CheW is a chemotaxis protein that couples chemoreceptors to the kinase CheA, and the target here came from Pseudomonas. Its site consisted of a hydrophobic patch of strands, bordered by a helix and by loops bearing histidine, proline and glycine.

Target sequence: LRVERPCLRLLHSQQNGFRLGEEWFGLATGSLVEVAPMNPIHSLPHQRSRALQGVTNVRGALVACLSLGELLDLEPGAAPVSERRVVPRMLIISAAGGPVVAPVEEVDGIHAIPLARILPPNHADGQASRRHVAGVLQWRERSITLLDEGPLLQAVARSLA

Starting minibinder, 63 residues: VRNNEIIRRILRRLDRDDLLELYREVLRDFDRLERRGNFSPEDRRDYRDFLRQILRIYRRKRR

The predicted pose of the binder on its target:
């Protein structure tokens, strides 16, 4: 039953798919805690961090809410968003010192992506800086930019220092 | 876990007036959402816990 070749299971990357503007991204499941419903974000006075949007309610807990676009140095999206039935979600990200959340415009679930299908970051044509990109691929009619967990978590730490 | 160093650091920068303003803003949102009928019993409980947490932090700032 598959136990004779355990490295075959390591030939795939489990990726959470999500959208910001016209771009689709993937983030390996090891860097995400879960997807949560969108709750109101309450801004904080006297805050200087560009990424810190405020605080929000995650199952009764106070959690910091960060702009993923600011964390990834994305340019503001100019693409039209025509879908109205899409409900935004929050990604809960496990960071040093505790969880934080980042709003995303759409989530696509978890996908097992073959490593052989992933192209290196220098093939990236998207808006994200290559320092945040672990790879790129075409997947199910979409161009997906796979994010590098390391630089993302460093950006989270920097924005909250 | 409730022991979130990130949120504690952020809220430590707020004075008592700032925390009270945050509390009022959250309460207004709670009331608005409640009137729209979008709250499950679980959502209501979560929002009440959220408000209590802000008050707990506010009380620690008195002295």
């Amino acid at each position: 039953l598959r136990v004779e070749r355990p490295c075959l299971r390591l030939l795939h990357s489990q990726q959470n798919g999500f959208r910001l503007g016209e771009e689709w991204f993937g983030l390996a499941t090891g860097s995400l805690v879960e997807v949560a419903p969108m709750n109101p974000i309450h801004s904080l006075p006297h805050q200087r961090s560009r990424a810190l949007q405020g605080v929000t309610n995650v199952r009764g807990a106070l959690v910091a809410c960060l702009s993923l676009g600011e964390l990834l140095d994305l340019e503001p999206g100019a693409a039209p968003v025509s879908e109205r039935r899409v409900v935004p979600r929050m990604l809960i990200i496990s960071a040093a010192g505790g969880p934080v959340v980042a709003p995303v415009e759409e989530v696509d679930g978890i996908h097992a992506i073959p490593l052989a299908r992933i192209l290196p970051p220098n093939h990236a044509d998207g808006q994200a800086s290559r320092r945040h990109v672990a790879g790129v691929l075409q997947w199910r009619e979409r161009s997906i930019t796979l994010l590098d967990e390391g630089p993302l978590l460093q950006a989270v730490a920097r924005s909250l220092a | 876990v409730r022991n979130n160093e990130i949120i504690r650091r952020i809220l430590r920068r707020l004075d008592r007036d700032d925390l009270l303003e945050l509390y009022r803003e959250v309460l207004r949102d709670f009331d608005r959402l409640e009137r729209r009928g979008n709250f499950s019993p679980e959502d209501r409980r979560d929002y009440r816990d959220f408000l209590r947490q802000i008050l707990r932090i506010y009380r620690r700032k008195r002295r």

The binder's first helix lay against target Val55, Leu62 and the Gly97 loop, its second followed the loop around His42, and its third covered Thr56 to Leu62. All structures and outcomes below came from computation and, though plausible, were never checked by measurement.

## Trial 1: Positions 6, 46 and 47

The binder's isoleucine 6 was changed to phenylalanine, aspartate 46 to tyrosine and tyrosine 47 to valine. Ile6 had rested on target Gly97, Gly98, Val100 and Leu160, and Asp46 on Arg59 and Gly60, while Tyr47 had grazed Pro40, His42 and Asn57. Predicted affinity fell sharply. Phe6 added target Ala95 and Val156, but neither Tyr46 nor Val47 held a steady contact, so losses along the third helix may have outweighed that gain.

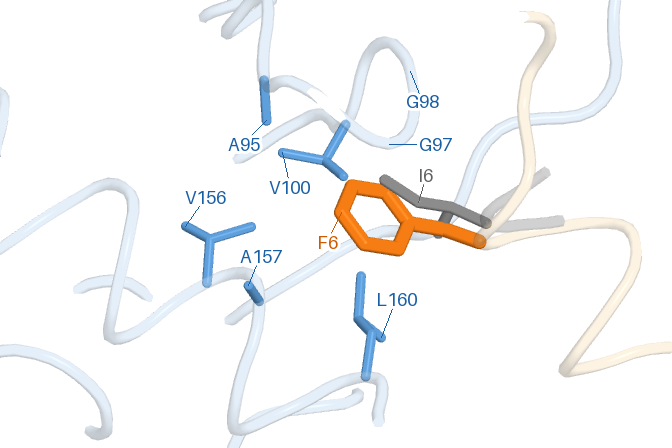
Isoleucine 6 to phenylalanine near target Val100 and Leu160, with the old side chain gray, the new orange and target residues blue. Throughout, dashed lines are the polar contacts of just the one model drawn; only those that persist from model to model count as bonds in the text.

## Trial 2: Positions 9, 13 and 25

The edits were arginine 9 to methionine, arginine 13 to isoleucine and glutamate 25 to phenylalanine. The originals had, respectively, brushed target Leu160, hydrogen-bonded to the Ala161 backbone and leaned on His42. The calculation strongly disfavored the variant and could not place it reliably, leaving no contacts to explain the result.

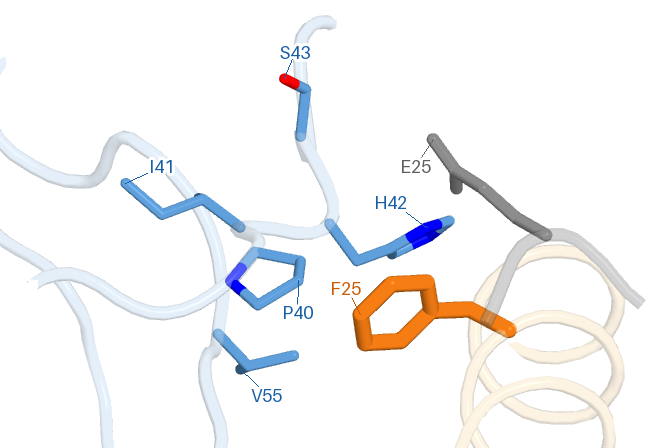
Glutamate 25 to phenylalanine, with target Pro40, His42 and Ser43.

## Trial 3: Positions 13, 14 and 46

Arginine 13 went to lysine, leucine 14 to proline and aspartate 46 to serine. Arg13 had bonded to target Ala161, Leu14 had touched Pro45, and Asp46 had met Arg59 and Gly60. The design ranked far lower. It adopted a different pose, in which only Ser46 of the three even grazed the target, at Ser43. Proline may have distorted the binder's loop, but its effect was not isolated.

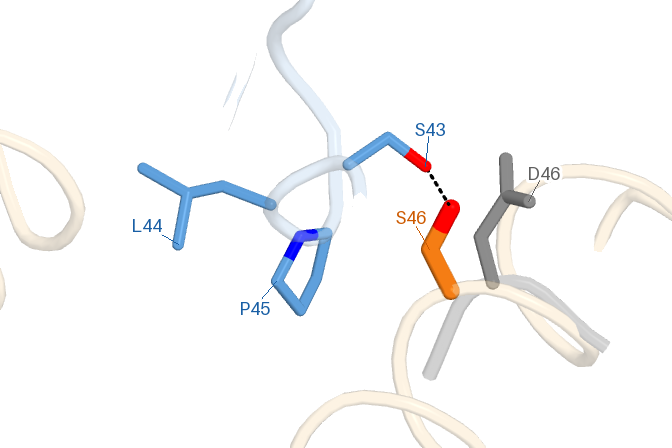
Aspartate 46 to serine near target Ser43, with the old binder laid onto the new pose.

## Trial 4: Position 14

Leucine 14, which sat in a loop against target Pro45, was changed to phenylalanine. Predicted affinity was essentially unchanged, and the starting design remained the running best. The ring reached target Leu44 as well, a gain perhaps offset by binder Ile7 losing target Val63.

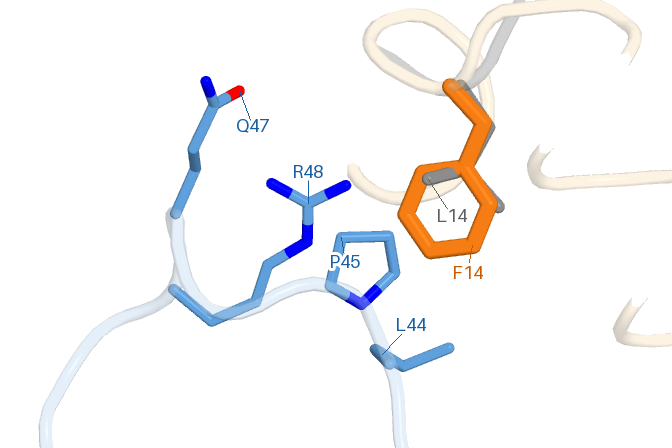
Leucine 14 to phenylalanine, beside target Leu44 and Pro45.

## Trial 5: Positions 3, 29 and 49

This trial changed asparagine 3 to glutamine, aspartate 29 to threonine and aspartate 49 to serine. Asn3 had lacked a steady partner, Asp29 had hydrogen-bonded to target His42, and Asp49 had skimmed Gly60. The design scored above the start and became the running best.

Thr29 lay against target Pro40 and His42, Ser49 hydrogen-bonded to the Gly60 backbone, and Gln3 grazed Gly97. Binder Tyr47 also settled against target Asn57. Threonine's methyl group plausibly suited the proline ring, although no single edit could be credited.

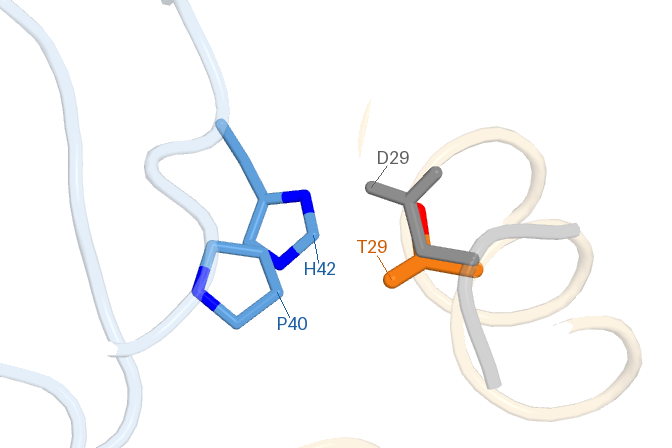
Aspartate 29 to threonine, with target Pro40 and His42.

## Trial 6: Position 49

Serine 49, in the third helix and bonded to target Gly60, was changed to glutamate. Predicted affinity rose, making this the running best. Glu49 still touched Gly60 but lost the hydrogen bond, which was evidently dispensable. Binder Asn4 gained target Gly98 and binder Asp46 lost Gly60, shifts that did not clearly explain the rise.

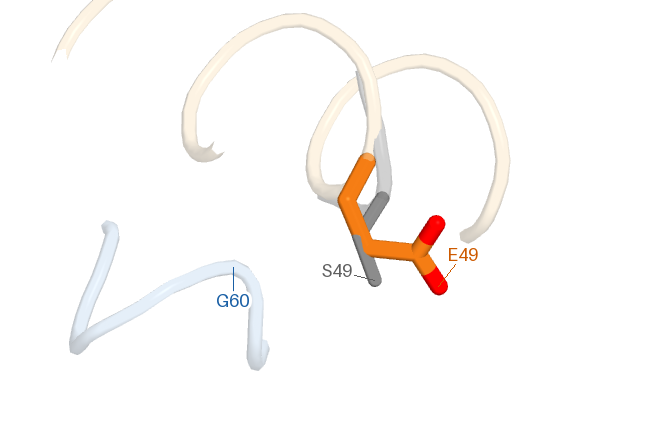
Serine 49 to glutamate, beside target Gly60.

## Trial 7: Positions 21, 25 and 26

In the second helix, glutamate 21 went to tyrosine, glutamate 25 to lysine and valine 26 to leucine. Glu21 had brushed target Pro45, while the other two had contacted His42, Glu25 with a hydrogen bond. The predicted effect was strongly negative. Tyr21 had no steady partner, Leu26 stayed on target His42, and Lys25 bonded to Ser43 instead. Reversing the charge beside the histidine, or crowding it, may have been costly.

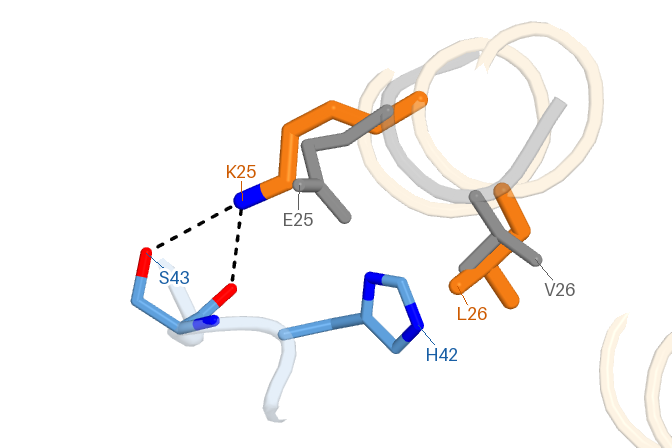
Glutamate 25 to lysine and valine 26 to leucine, with target His42 and Ser43.

## Trial 8: Position 50

Phenylalanine 50, whose ring had spanned target His42, Thr56, Asn57, Ala61 and Leu62, was changed to leucine. The variant ranked about level with the running best and was not kept. Leu50 gave up target His42 and Thr56 but added Gly60, suggesting that a smaller hydrophobic side chain could serve here.

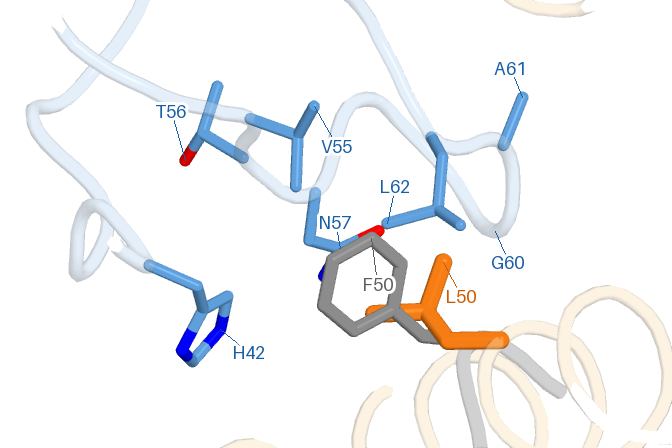
Phenylalanine 50 to leucine, among target His42, Asn57 and Leu62.

## Trial 9: Positions 18, 26 and 50

The edits were aspartate 18 to glutamine, valine 26 to glutamine and phenylalanine 50 to tyrosine. Asp18 had touched target Pro45 and hydrogen-bonded to His46, while Val26 and Phe50 had shared His42. The design scored far below the running best. No dependable placement emerged, so a penalty for burying polar groups near target His42 remained conjecture.

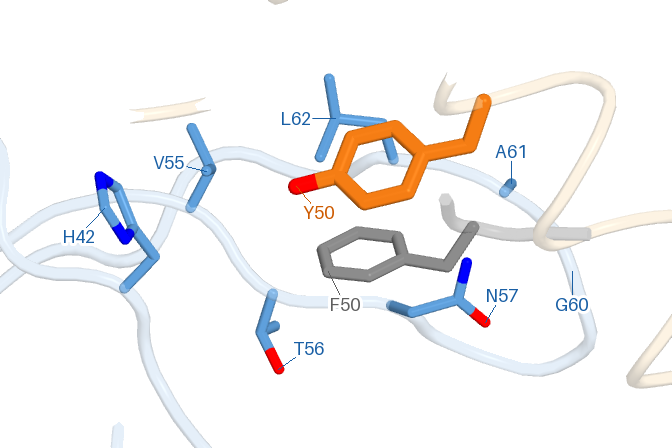
Phenylalanine 50 to tyrosine, with target His42, Asn57 and Leu62.

## Trial 10: Positions 4, 7 and 13

Asparagine 4 was changed to serine, isoleucine 7 to lysine and arginine 13 to glutamine. Asn4 had bonded to the target's Pro99 backbone, Ile7 had covered Val55, Leu62, Val63 and Ala64, and Arg13 had grazed Leu160 and Ala161. The calculation disfavored the combination. Ser4 bonded to target Gly97, Gln13 met Arg48, and Lys7 retained only Leu62. A charged side chain probably suited the hydrophobic strands poorly, though the other edits may have contributed.

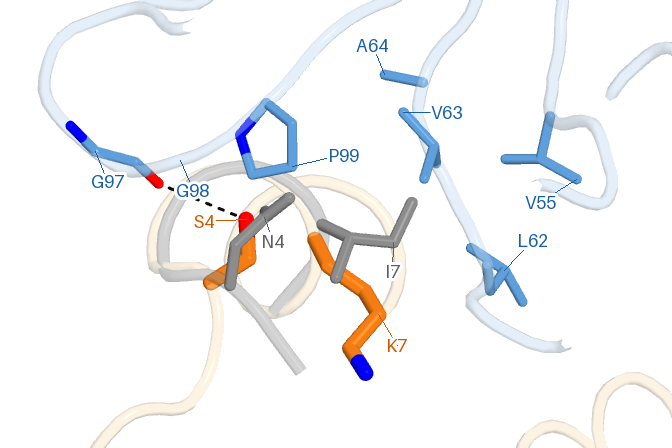
Isoleucine 7 to lysine and asparagine 4 to serine, near target Leu62, Gly97 and Pro99.

## Trial 11: Position 14

Leucine 14, by now only lightly touching target Leu44 and Pro45, was changed to tryptophan. The predicted effect was neutral, and leucine stayed. The indole made fuller contact with both residues, suggesting that extra packing on this loop was worth little.

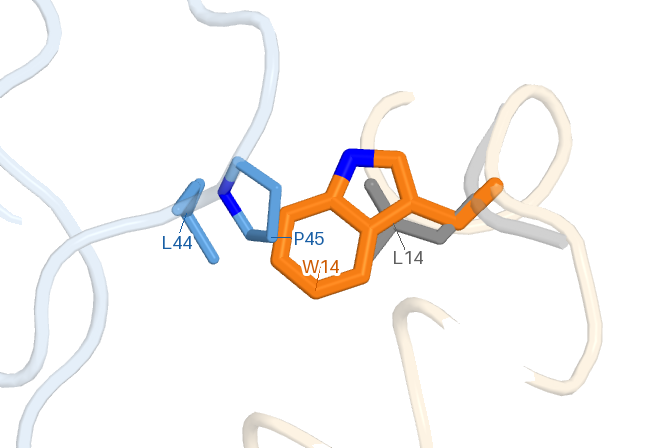
Leucine 14 to tryptophan, beside target Leu44 and Pro45.

## Trial 12: Position 9

Arginine 9, which had skimmed target Leu160 from the first helix, was changed to lysine. The ranking hardly moved, and the edit was dropped. Lys9 preserved the charge but held no steady contact, as might be expected of a peripheral position.

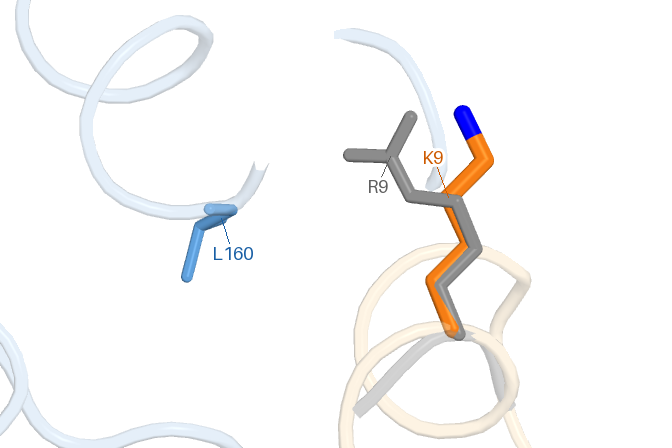
Arginine 9 to lysine, near target Leu160.

## Trial 13: Positions 10, 33 and 46

Isoleucine 10 went to tyrosine, leucine 33 to glutamate and aspartate 46 to lysine. They had touched target Leu52, Pro40 (faintly) and Arg59, respectively. Predicted affinity fell. Tyr10 kept target Leu52, Glu33 had no steady partner, and Lys46 lay against Arg59 and Gly60. Repulsion between lysine and arginine was one possible cause, and the looser hold of binder residues 4 to 6 was another.

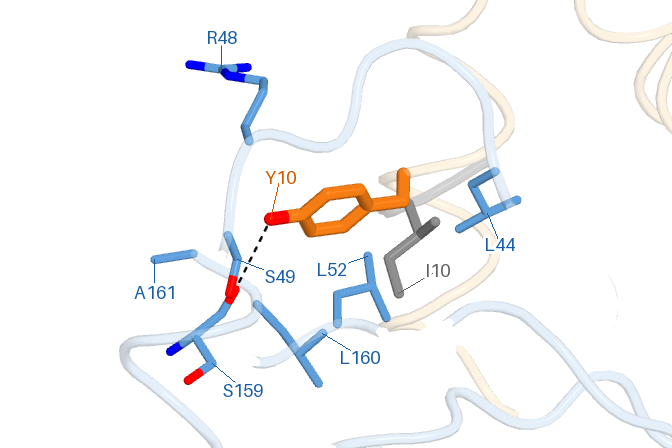
Isoleucine 10 to tyrosine, among target Leu44, Leu52 and Leu160.

## Trial 14: Position 7

Isoleucine 7, seated on target Val55, Leu62, Val63 and Ala64, was changed to phenylalanine. The variant ranked lower. Phe7 lost target Ala64, and binder Glu5 lost its packing against target Gly97. Shape apparently mattered as well as hydrophobicity, with the flat ring fitting less well than the branched chain.

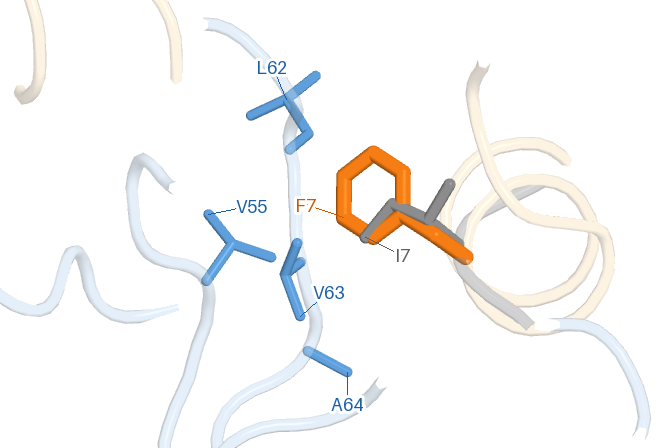
Isoleucine 7 to phenylalanine, with target Val55, Leu62, Val63 and Ala64.

## Trial 15: Position 47

Tyrosine 47, which had rested on target Pro40 and Asn57 and hydrogen-bonded to His42, was changed to serine. Predicted affinity held roughly steady, and tyrosine was retained. Ser47 merely grazed target Asn57, but new contacts may have compensated: binder Leu11, Leu33 and Asp46 engaged target Leu44, Pro40 and Asn57, respectively.

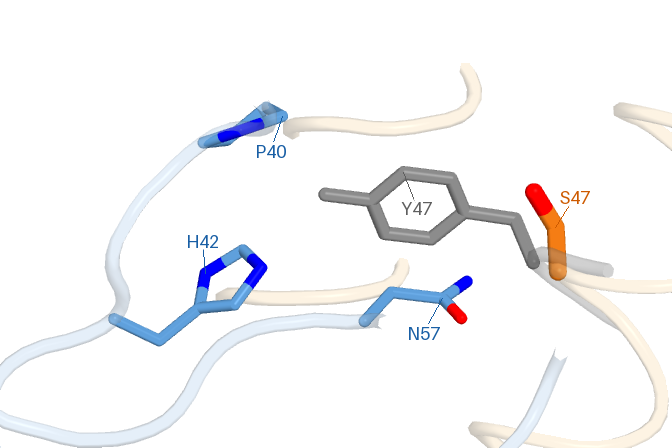
Tyrosine 47 to serine, with target Pro40, His42 and Asn57.

## Trial 16: Position 10

Isoleucine 10, lying against target Leu52, was changed to phenylalanine. The calculation showed no real preference, so the running best stood. Phe10 added target Leu44, while binder Ile6 and Leu22 lost target Val100 and Val55, respectively. Gains and losses seemingly balanced.

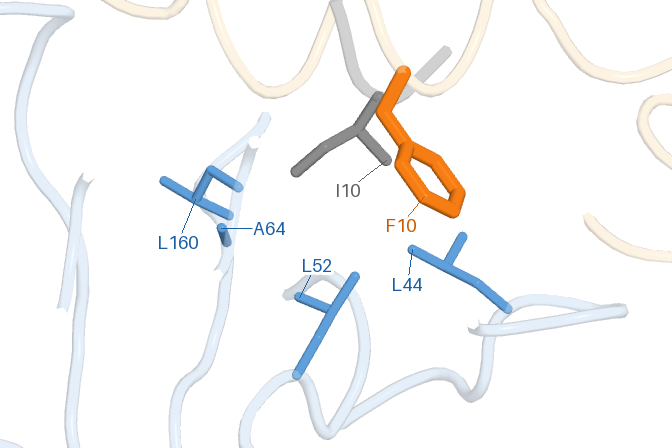
Isoleucine 10 to phenylalanine, beside target Leu44 and Leu52.

## Trial 17: Position 21

Glutamate 21, in glancing contact with target Pro45, was changed to tyrosine. The design scored about the same and was not adopted. Tyr21 touched Pro45 just as lightly, which suggested that the large fall in trial 7 owed more to the edits at positions 25 and 26.

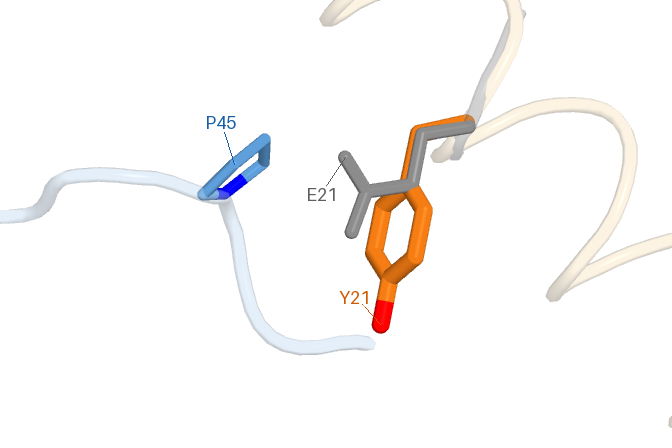
Glutamate 21 to tyrosine, near target Pro45.

## What the predictions favored

The overall best design came from trial 6 and differed from the start at Gln3, Thr29 and Glu49. It ranked far higher than the start, with a confidently predicted interface.

Final sequence: VRQNEIIRRILRRLDRDDLLELYREVLRTFDRLERRGNFSPEDRRDYREFLRQILRIYRRKRR

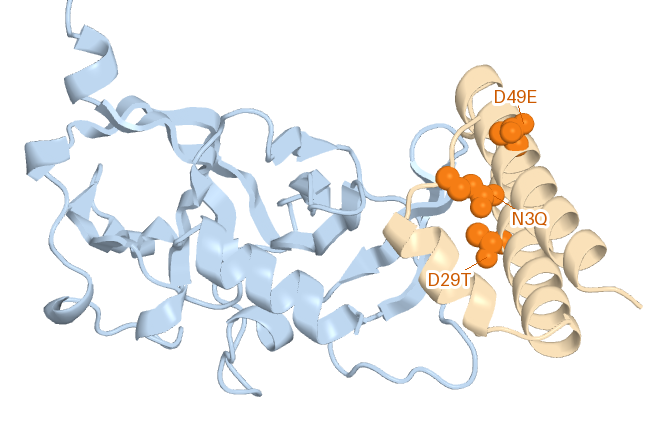
The final complex, with the target pale blue, the binder pale orange and side chains that differ from the start as orange spheres.

The predictions favored a hydrophobic center over target Val55 and Leu62. Binder position 7 did best with branched, aliphatic isoleucine, whereas position 50 accepted phenylalanine or leucine. Alongside, binder residues 4 to 6 hydrogen-bonded to the target backbone at Gly97 and Pro99. Around target His42, the favored arrangement was an acidic Glu25 with compact Val26 and Thr29, while binder Asp18 bonded to target His46. At binder position 49, glutamate was preferred to serine.

Larger rings at binder positions 10, 14 and 21 brought no predicted benefit, and Tyr47 was replaceable despite its contacts. The clearest thing to avoid was phenylalanine at position 7. Less certainly, because these edits came in groups, the predictions also disfavored lysine at position 7, replacing Glu25 or Val26 beside target His42, and removing the acidic Asp46 beside target Arg59.